Q: The target is a DUF4142 domain-containing protein from Sphingomonadaceae.

Target sequence: MTRTFLLFVSLLGGCAPEARNITLSEIDLSDMQTVRTIRDQLGPQDGAAFVNYVVKHHVKSASYCGQPLLNTEGEAPDTVGEAIDLTARRDALERQVVVGMRAPIHSRELAKEKWDGLIRSRDIMIDAQARLRSEFGDGAKLRPEWMSLETRMAEINRKLVAMKPTVFGSDI

Starting binder sequence: DGWELLSNEELIEEGRRVMQEMIDKGMNDPDANVLLSSLAEFRADLADAVRNGASEAKKEGIRARIIITMRLMKMDIND

This is the structural model for those sequences.
């Protein structure tokens, strides 16, 4: 069995092609090591988008998801970069549709973490106001620190109200 | 690996376990979170498909998404 390393070619040709230019028909996306290698070559943002392509659109889930991922010519993407761009476009369109519906469960889990963080921040601010009251008595509310805390808590409360349907799920 | 043999409910729970394993390893970096958020979405999709009596083809597609996502997550976890 020949263990051929592509390193021989790269020494002669200088630079490997940019990972976005990789032709999809020349790679095996059912091989998870290949997927990880390409993800890592792309860098963080493009790598995450490429993983989204693989798990959402390459897995032959067309019978599940309805429409295949097609370019403006009505064909599947040719390159990694085209797959990334089409996936991002599809995701943006799907977000617009979901606005009139409950957010997906993964958004709910992420929103739950943000919700819990906002609750902790508000509790910290409530404690800070209690310390101001302990130090300044009835004059605590005249302190500029008090007004800043009230403004910050009002912002937090608005965020909590806005994200409540995402965290807890509601018919909208 | 034996994930293809699990029932839909078992696969959803296995997805939860794999998500927790990734979180326990501190792999909640925004770049790694795409796998976590995707798996959470696909688990919810399968639960909804079961509840709504979706076709077997639809449920198999969602199962495939879950399994491939878990494979990538486990490779990252074990690396």
């Amino acid at each position: 069995m020949t263990r051929t390393f592509l390193l021989f070619v790269s020494l002669l040709g200088g630079c490997a092609p940019e990972a976005r230019n990789i032709t999809l028909s020349e790679i095996d996306l059912s091989d998870m090591q290949t997927v990880r290698t390409i993800r890592d070559q792309l860098g963080p943002q493009d790598g995450a988008a490429f993983v989204n392509y693989v798990v959402k659109h390459h897995v032959k889930s067309a019978s599940y998801c309805g429409q295949p991922l097609l370019n403006t010519e009505g064909e599947a993407p040719d390159t990694v970069g085209e797959a990334i761009d089409l996936t991002a476009r599809r995701d943006a369109l799907e977000r617009q549709v979901v606005v009139g519906m409950r957010a997906p469960i993964h958004s709910r889990e992420l929103a739950k973490e943000k919700w819990d963080g906002l609750i902790r921040s508000r509790d910290i601010m409530i404690d800070a106001q209690a310390r101001l009251r302990s130090e300044f008595g009835d004059g605590a509310k005249l302190r500029p620190e008090w007004m800043s805390l009230e403004t910050r808590m009002a912002e937090i409360n608005r965020k909590l109200v806005a994200m409540k349907p995402t965290v807890f799920g509601s018919d909208i | 690996d034996g994930w293809e043999l699990l029932s839909n409910e078992e696969l959803i729970e296995e997805g939860r376990r794999v998500m927790q394993e990734m979180i326990d390893k501190g792999m909640n970096d925004p770049d790694a979170n795409v796998l976590l958020s995707s798996l959470a979405e696909f688990r919810a999709d399968l639960a909804d498909a079961v509840r709504n009596g979706a076709s077997e083809a639809k449920k198999e597609g969602i199962r495939a998404r879950i399994i491939i996502t878990m494979r990538l997550m486990k490779m990252d976890i074990n690396d």

A: All structures and binding changes here are computed rather than measured, and each outcome reflects how a structure prediction model rates that variant's interface.

Q: The first candidate is D76E, in the binder's third helix, where D76 forms salt bridges with target R36 and R39. What happens?

A: It ranks worse than the starting design. E76 keeps both salt bridges, and binder I68 gains contact with target V55, so the contacts leave the decline unexplained.

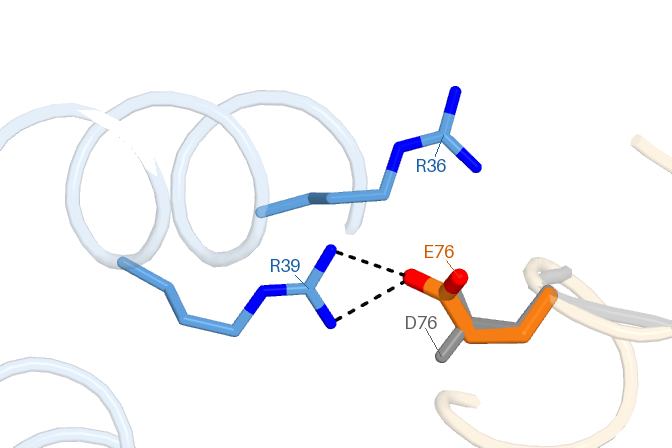
D76E beside target R36 and R39, with the old side chain gray, the new one orange and target residues blue. Here and below, any dashes link polar atoms that lie close in one sampled model; the description keeps to bonds found in a majority of the models.

Q: In the same helix, binder I68 rests against target M32. What does I68M do?

A: The modelled interface deteriorates. Methionine reaches target V55 and V59 as well as M32, but the binder shifts and its R65 no longer lies against target Y64. Extra reach alone is apparently insufficient.

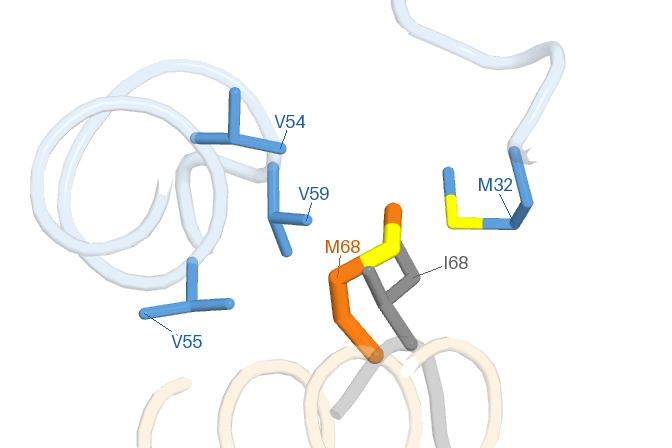
I68M with target M32, V54, V55 and V59.

Q: Binder L72, one turn along, touches target M32 and V35. How does L72I fare?

A: It ranks about the same. Isoleucine keeps M32 but loses V35, while in the shifted pose binder I68 picks up target V55. A similarly sized hydrophobic residue seems acceptable here.

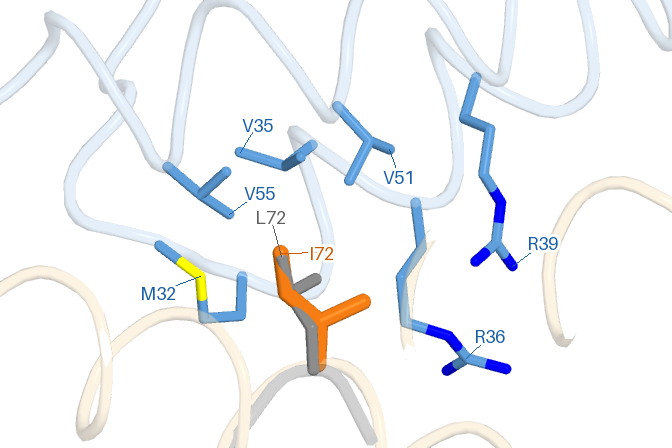
L72I with target M32, V35 and R36.

Q: And L72R, putting a positive charge against M32 and V35?

A: By the model, it is far less likely to bind, and the binder cannot be placed reliably. A charge probably suits this nonpolar patch poorly, especially with target R36 and R39 nearby.

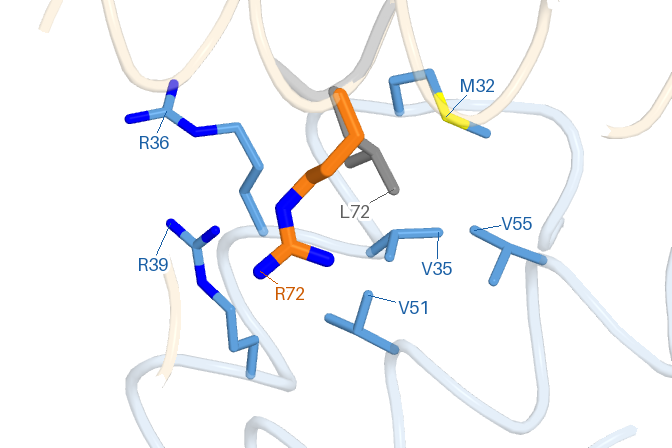
L72R overlaid on the earlier pose, with target M32, V35, R36 and R39.

Q: What about L72N, polar but uncharged, at that same leucine?

A: This candidate ranks far worse, and its placement is uncertain. That suggests charge is not the only problem: a short amide is a poor substitute for leucine's hydrocarbon surface.

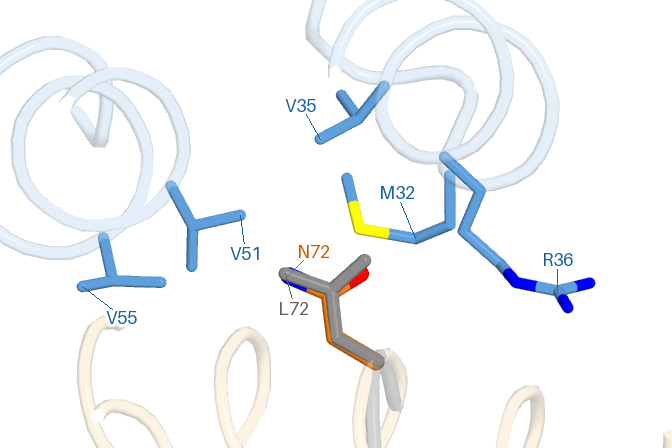
L72N overlaid on the earlier pose, with target M32, V35 and R36.

Q: Binder R65, also in the third helix, touches target K56, Y64 and C65, hydrogen bonding to Y64 and the K56 backbone. Where does R65K land?

A: It ranks worse. Lysine retains the Y64 hydrogen bond and still touches K56, but loses the backbone bond and C65 as the pose moves. Keeping the charge does not preserve the fit, though the cause of the decline is unclear.

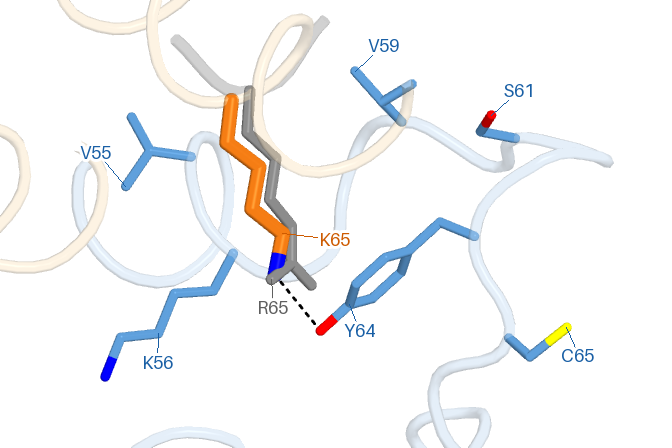
R65K with target K56, Y64 and C65.

Q: In the binder's second helix, F42 lies against target V55 and K56. What comes of F42Y?

A: The modelled interface is essentially unchanged. Tyrosine keeps those contacts and hydrogen bonds to target N52, while binder R65 loses its bond to the K56 backbone. Gains and losses may cancel.

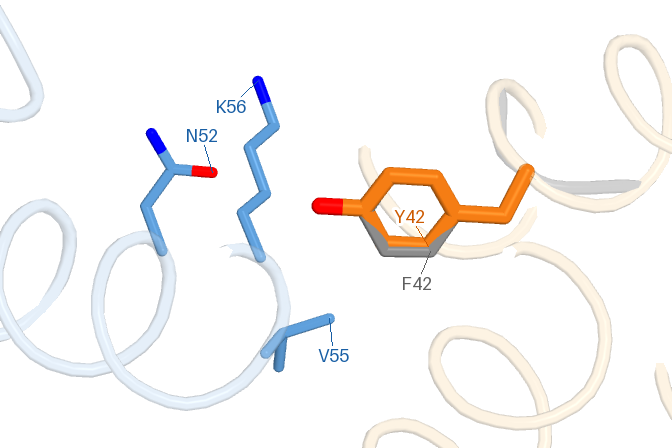
F42Y with target N52, V55 and K56.

Q: Back at binder I68, which touches only target M32, how does I68Y do?

A: The modelled interface improves, making this the current lead. The ring spans target M32, V54, V55 and V59, and the tyrosine hydrogen bonds to the backbone of target L29. Binder L72 also trades target V35 for R36. Broad nonpolar contact combined with a polar anchor is the likely benefit.

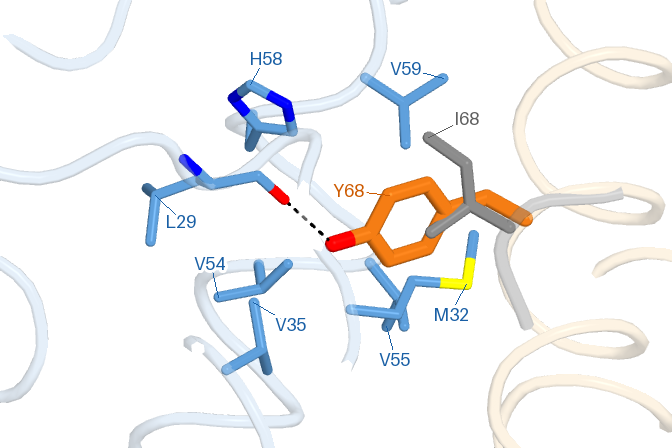
I68Y with target L29, M32, V54, V55 and V59.

Q: Suppose Y68R replaces that tyrosine, with its L29 bond and its contacts from M32 to V59?

A: It ranks far worse than the current lead. Arginine touches M32 and V54 and bonds to the V54 backbone, but loses L29, V55 and V59. A flexible, charged chain probably cannot cover this hydrophobic surface as the ring does.

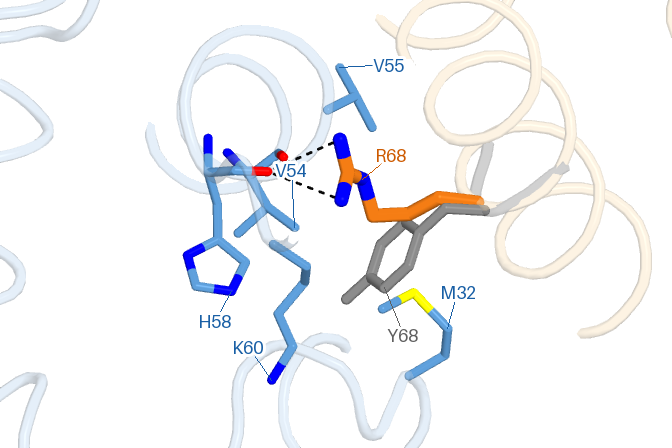
Y68R with target M32, V54 and V55.

Q: In the current lead, V34 of the second helix meets target A48 and N52. What is the effect of V34K?

A: The model makes it less likely to bind. Lysine touches the same residues without gaining a salt bridge, and neighboring binder L35 loses target V51. The longer chain may disturb how this helix sits.

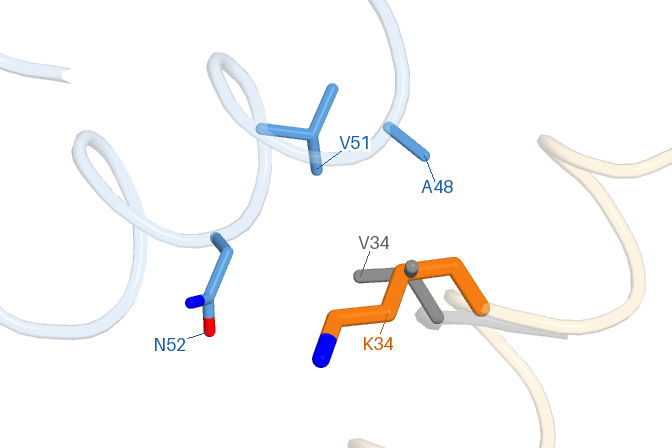
V34K with target A48, V51 and N52.

Q: Binder L72 now contacts target M32 and R36. How does L72K compare?

A: It ranks far worse, and the model finds no dependable arrangement for the complex. As with arginine, positive charge beside a methionine and an arginine is a plausible cause.

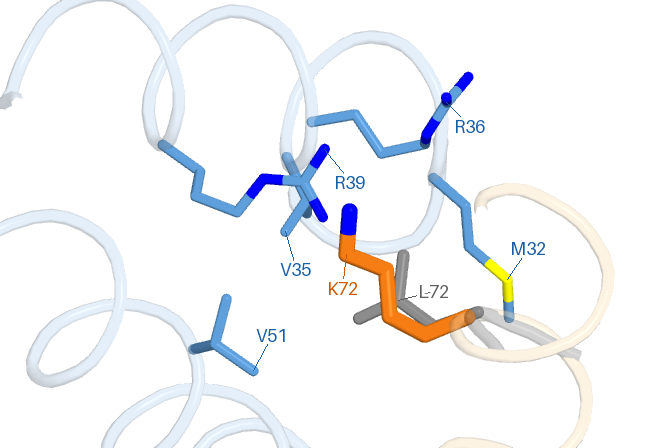
L72K overlaid on the earlier pose, with target M32, R36 and R39.

Q: Binder D31, in the second helix, forms a salt bridge with target R39 and bonds to the A48 backbone, but sits near the like-charged target D40. What does D31E give?

A: The ranking holds about level. Glutamate touches target R39, P44 and A48, with neither the salt bridge nor the backbone bond, and is no longer close to D40. Relief from repulsion may offset the lost bonds.

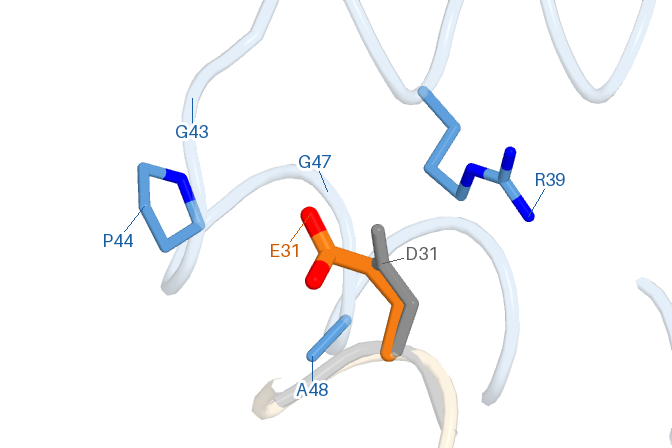
D31E with target R39, P44 and A48.

Q: What if L72A shortens the leucine that meets target M32 and R36?

A: The modelled interface deteriorates sharply. Alanine only grazes M32, and binder M75 loses target Q33. Being nonpolar seems insufficient without the bulk to fill this site.

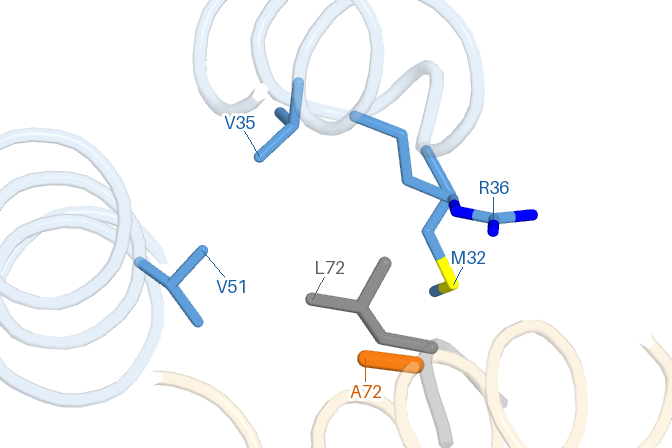
L72A with target M32, V35 and R36.

Q: How about F42H, changing the binder ring that rests on target V55 and K56?

A: Binding becomes far less likely, by the model. Histidine keeps only V55, and along the helix, binder V34 loses target N52 and binder L35 loses target V51. The smaller, more polar ring probably supports this helix less well than phenylalanine or tyrosine.

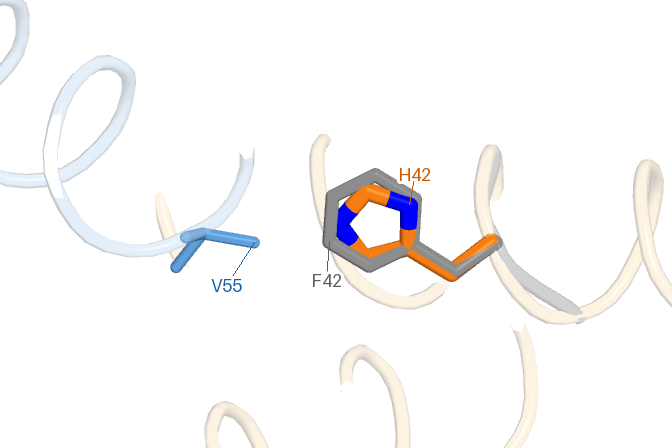
F42H with target V55.

Q: Y68F removes the hydroxyl from the binder tyrosine that bonds to target L29 and covers M32, V54, V55 and V59. What follows?

A: It ranks worse. Phenylalanine preserves those nonpolar contacts but cannot make the hydrogen bond, and binder F42 loses target K56. This points to the hydroxyl as part of tyrosine's advantage.

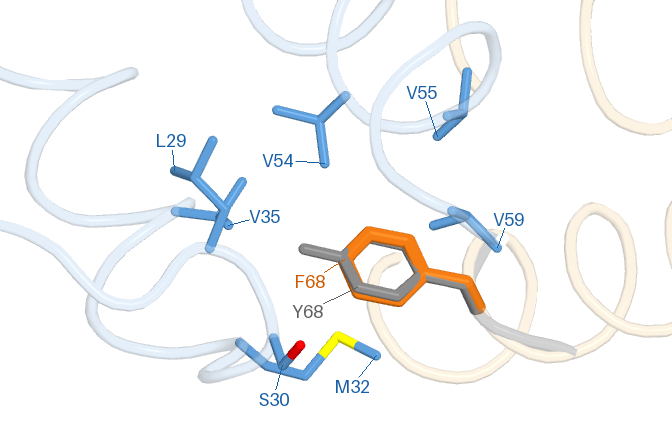
Y68F with target L29, M32, V54, V55 and V59.

Q: And D31T, replacing the binder aspartate that pairs with target R39, bonds to the A48 backbone and lies near D40?

A: This candidate ranks better and becomes the current lead, carrying Y68 forward. Threonine gives up the salt bridge and backbone bond but touches target R39 and V51. Since glutamate also escapes D40 without improving, the benefit may come from a compact, neutral side chain reaching V51.

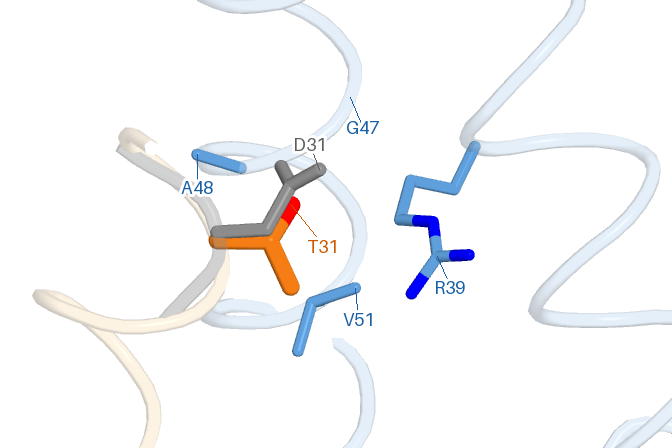
D31T with target R39, A48 and V51.

Q: In this lead, binder R65 bonds to the target K56 backbone and touches V59. What does R65S change?

A: The ranking hardly moves. Serine loses the bond and only brushes target V55 and V59, so arginine appears dispensable in this design. Lysine's decline came in a different background, and the contacts do not explain the contrast.

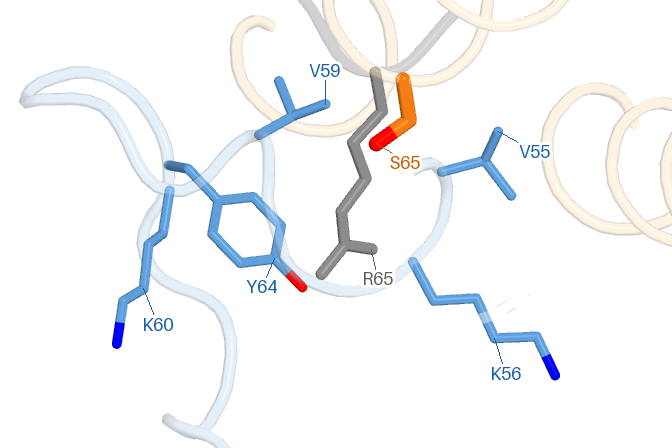
R65S with target V55, K56 and V59.

Q: Which design is best overall?

A: The one carrying I68Y and D31T, which ranks far better than the start and has a confidently predicted interface.

Final binder sequence: DGWELLSNEELIEEGRRVMQEMIDKGMNDPTANVLLSSLAEFRADLADAVRNGASEAKKEGIRARIIYTMRLMKMDIND

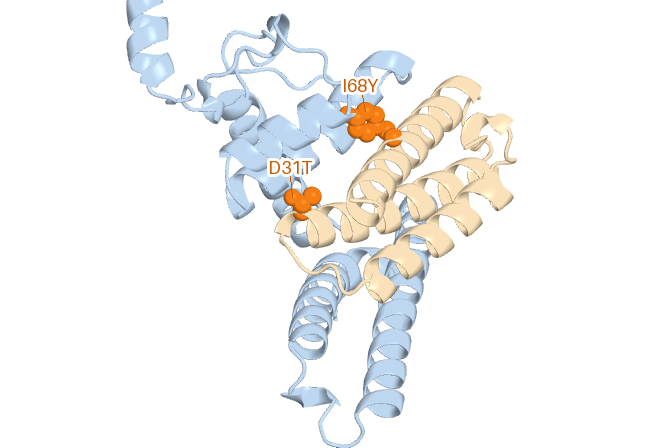
The final complex, with the target pale blue, the binder pale orange and the mutated side chains as orange spheres.

Q: What does this target want from a binder?

A: The predictions favor hydrophobic coverage of target M32, V51, V54, V55 and V59. Binder position 68 does best with tyrosine, which covers much of that surface and bonds to the target L29 backbone. Position 72 needs a substantial hydrophobic residue such as leucine or isoleucine, and position 42 a ring such as phenylalanine or tyrosine.

Compact threonine at 31 and valine at 34 are favored near target V51. Aspartate at 76 is preferred to glutamate against target R36 and R39, while position 65 accepts arginine or serine. The final model also has salt bridges from binder E41 and D45 to target K114, and from binder R51 to target E113, but no candidate tests those positions.

The predictions argue most strongly against charged, polar or tiny residues at 72, arginine at 68 and histidine at 42, and also disfavor lysine at 34 or 65.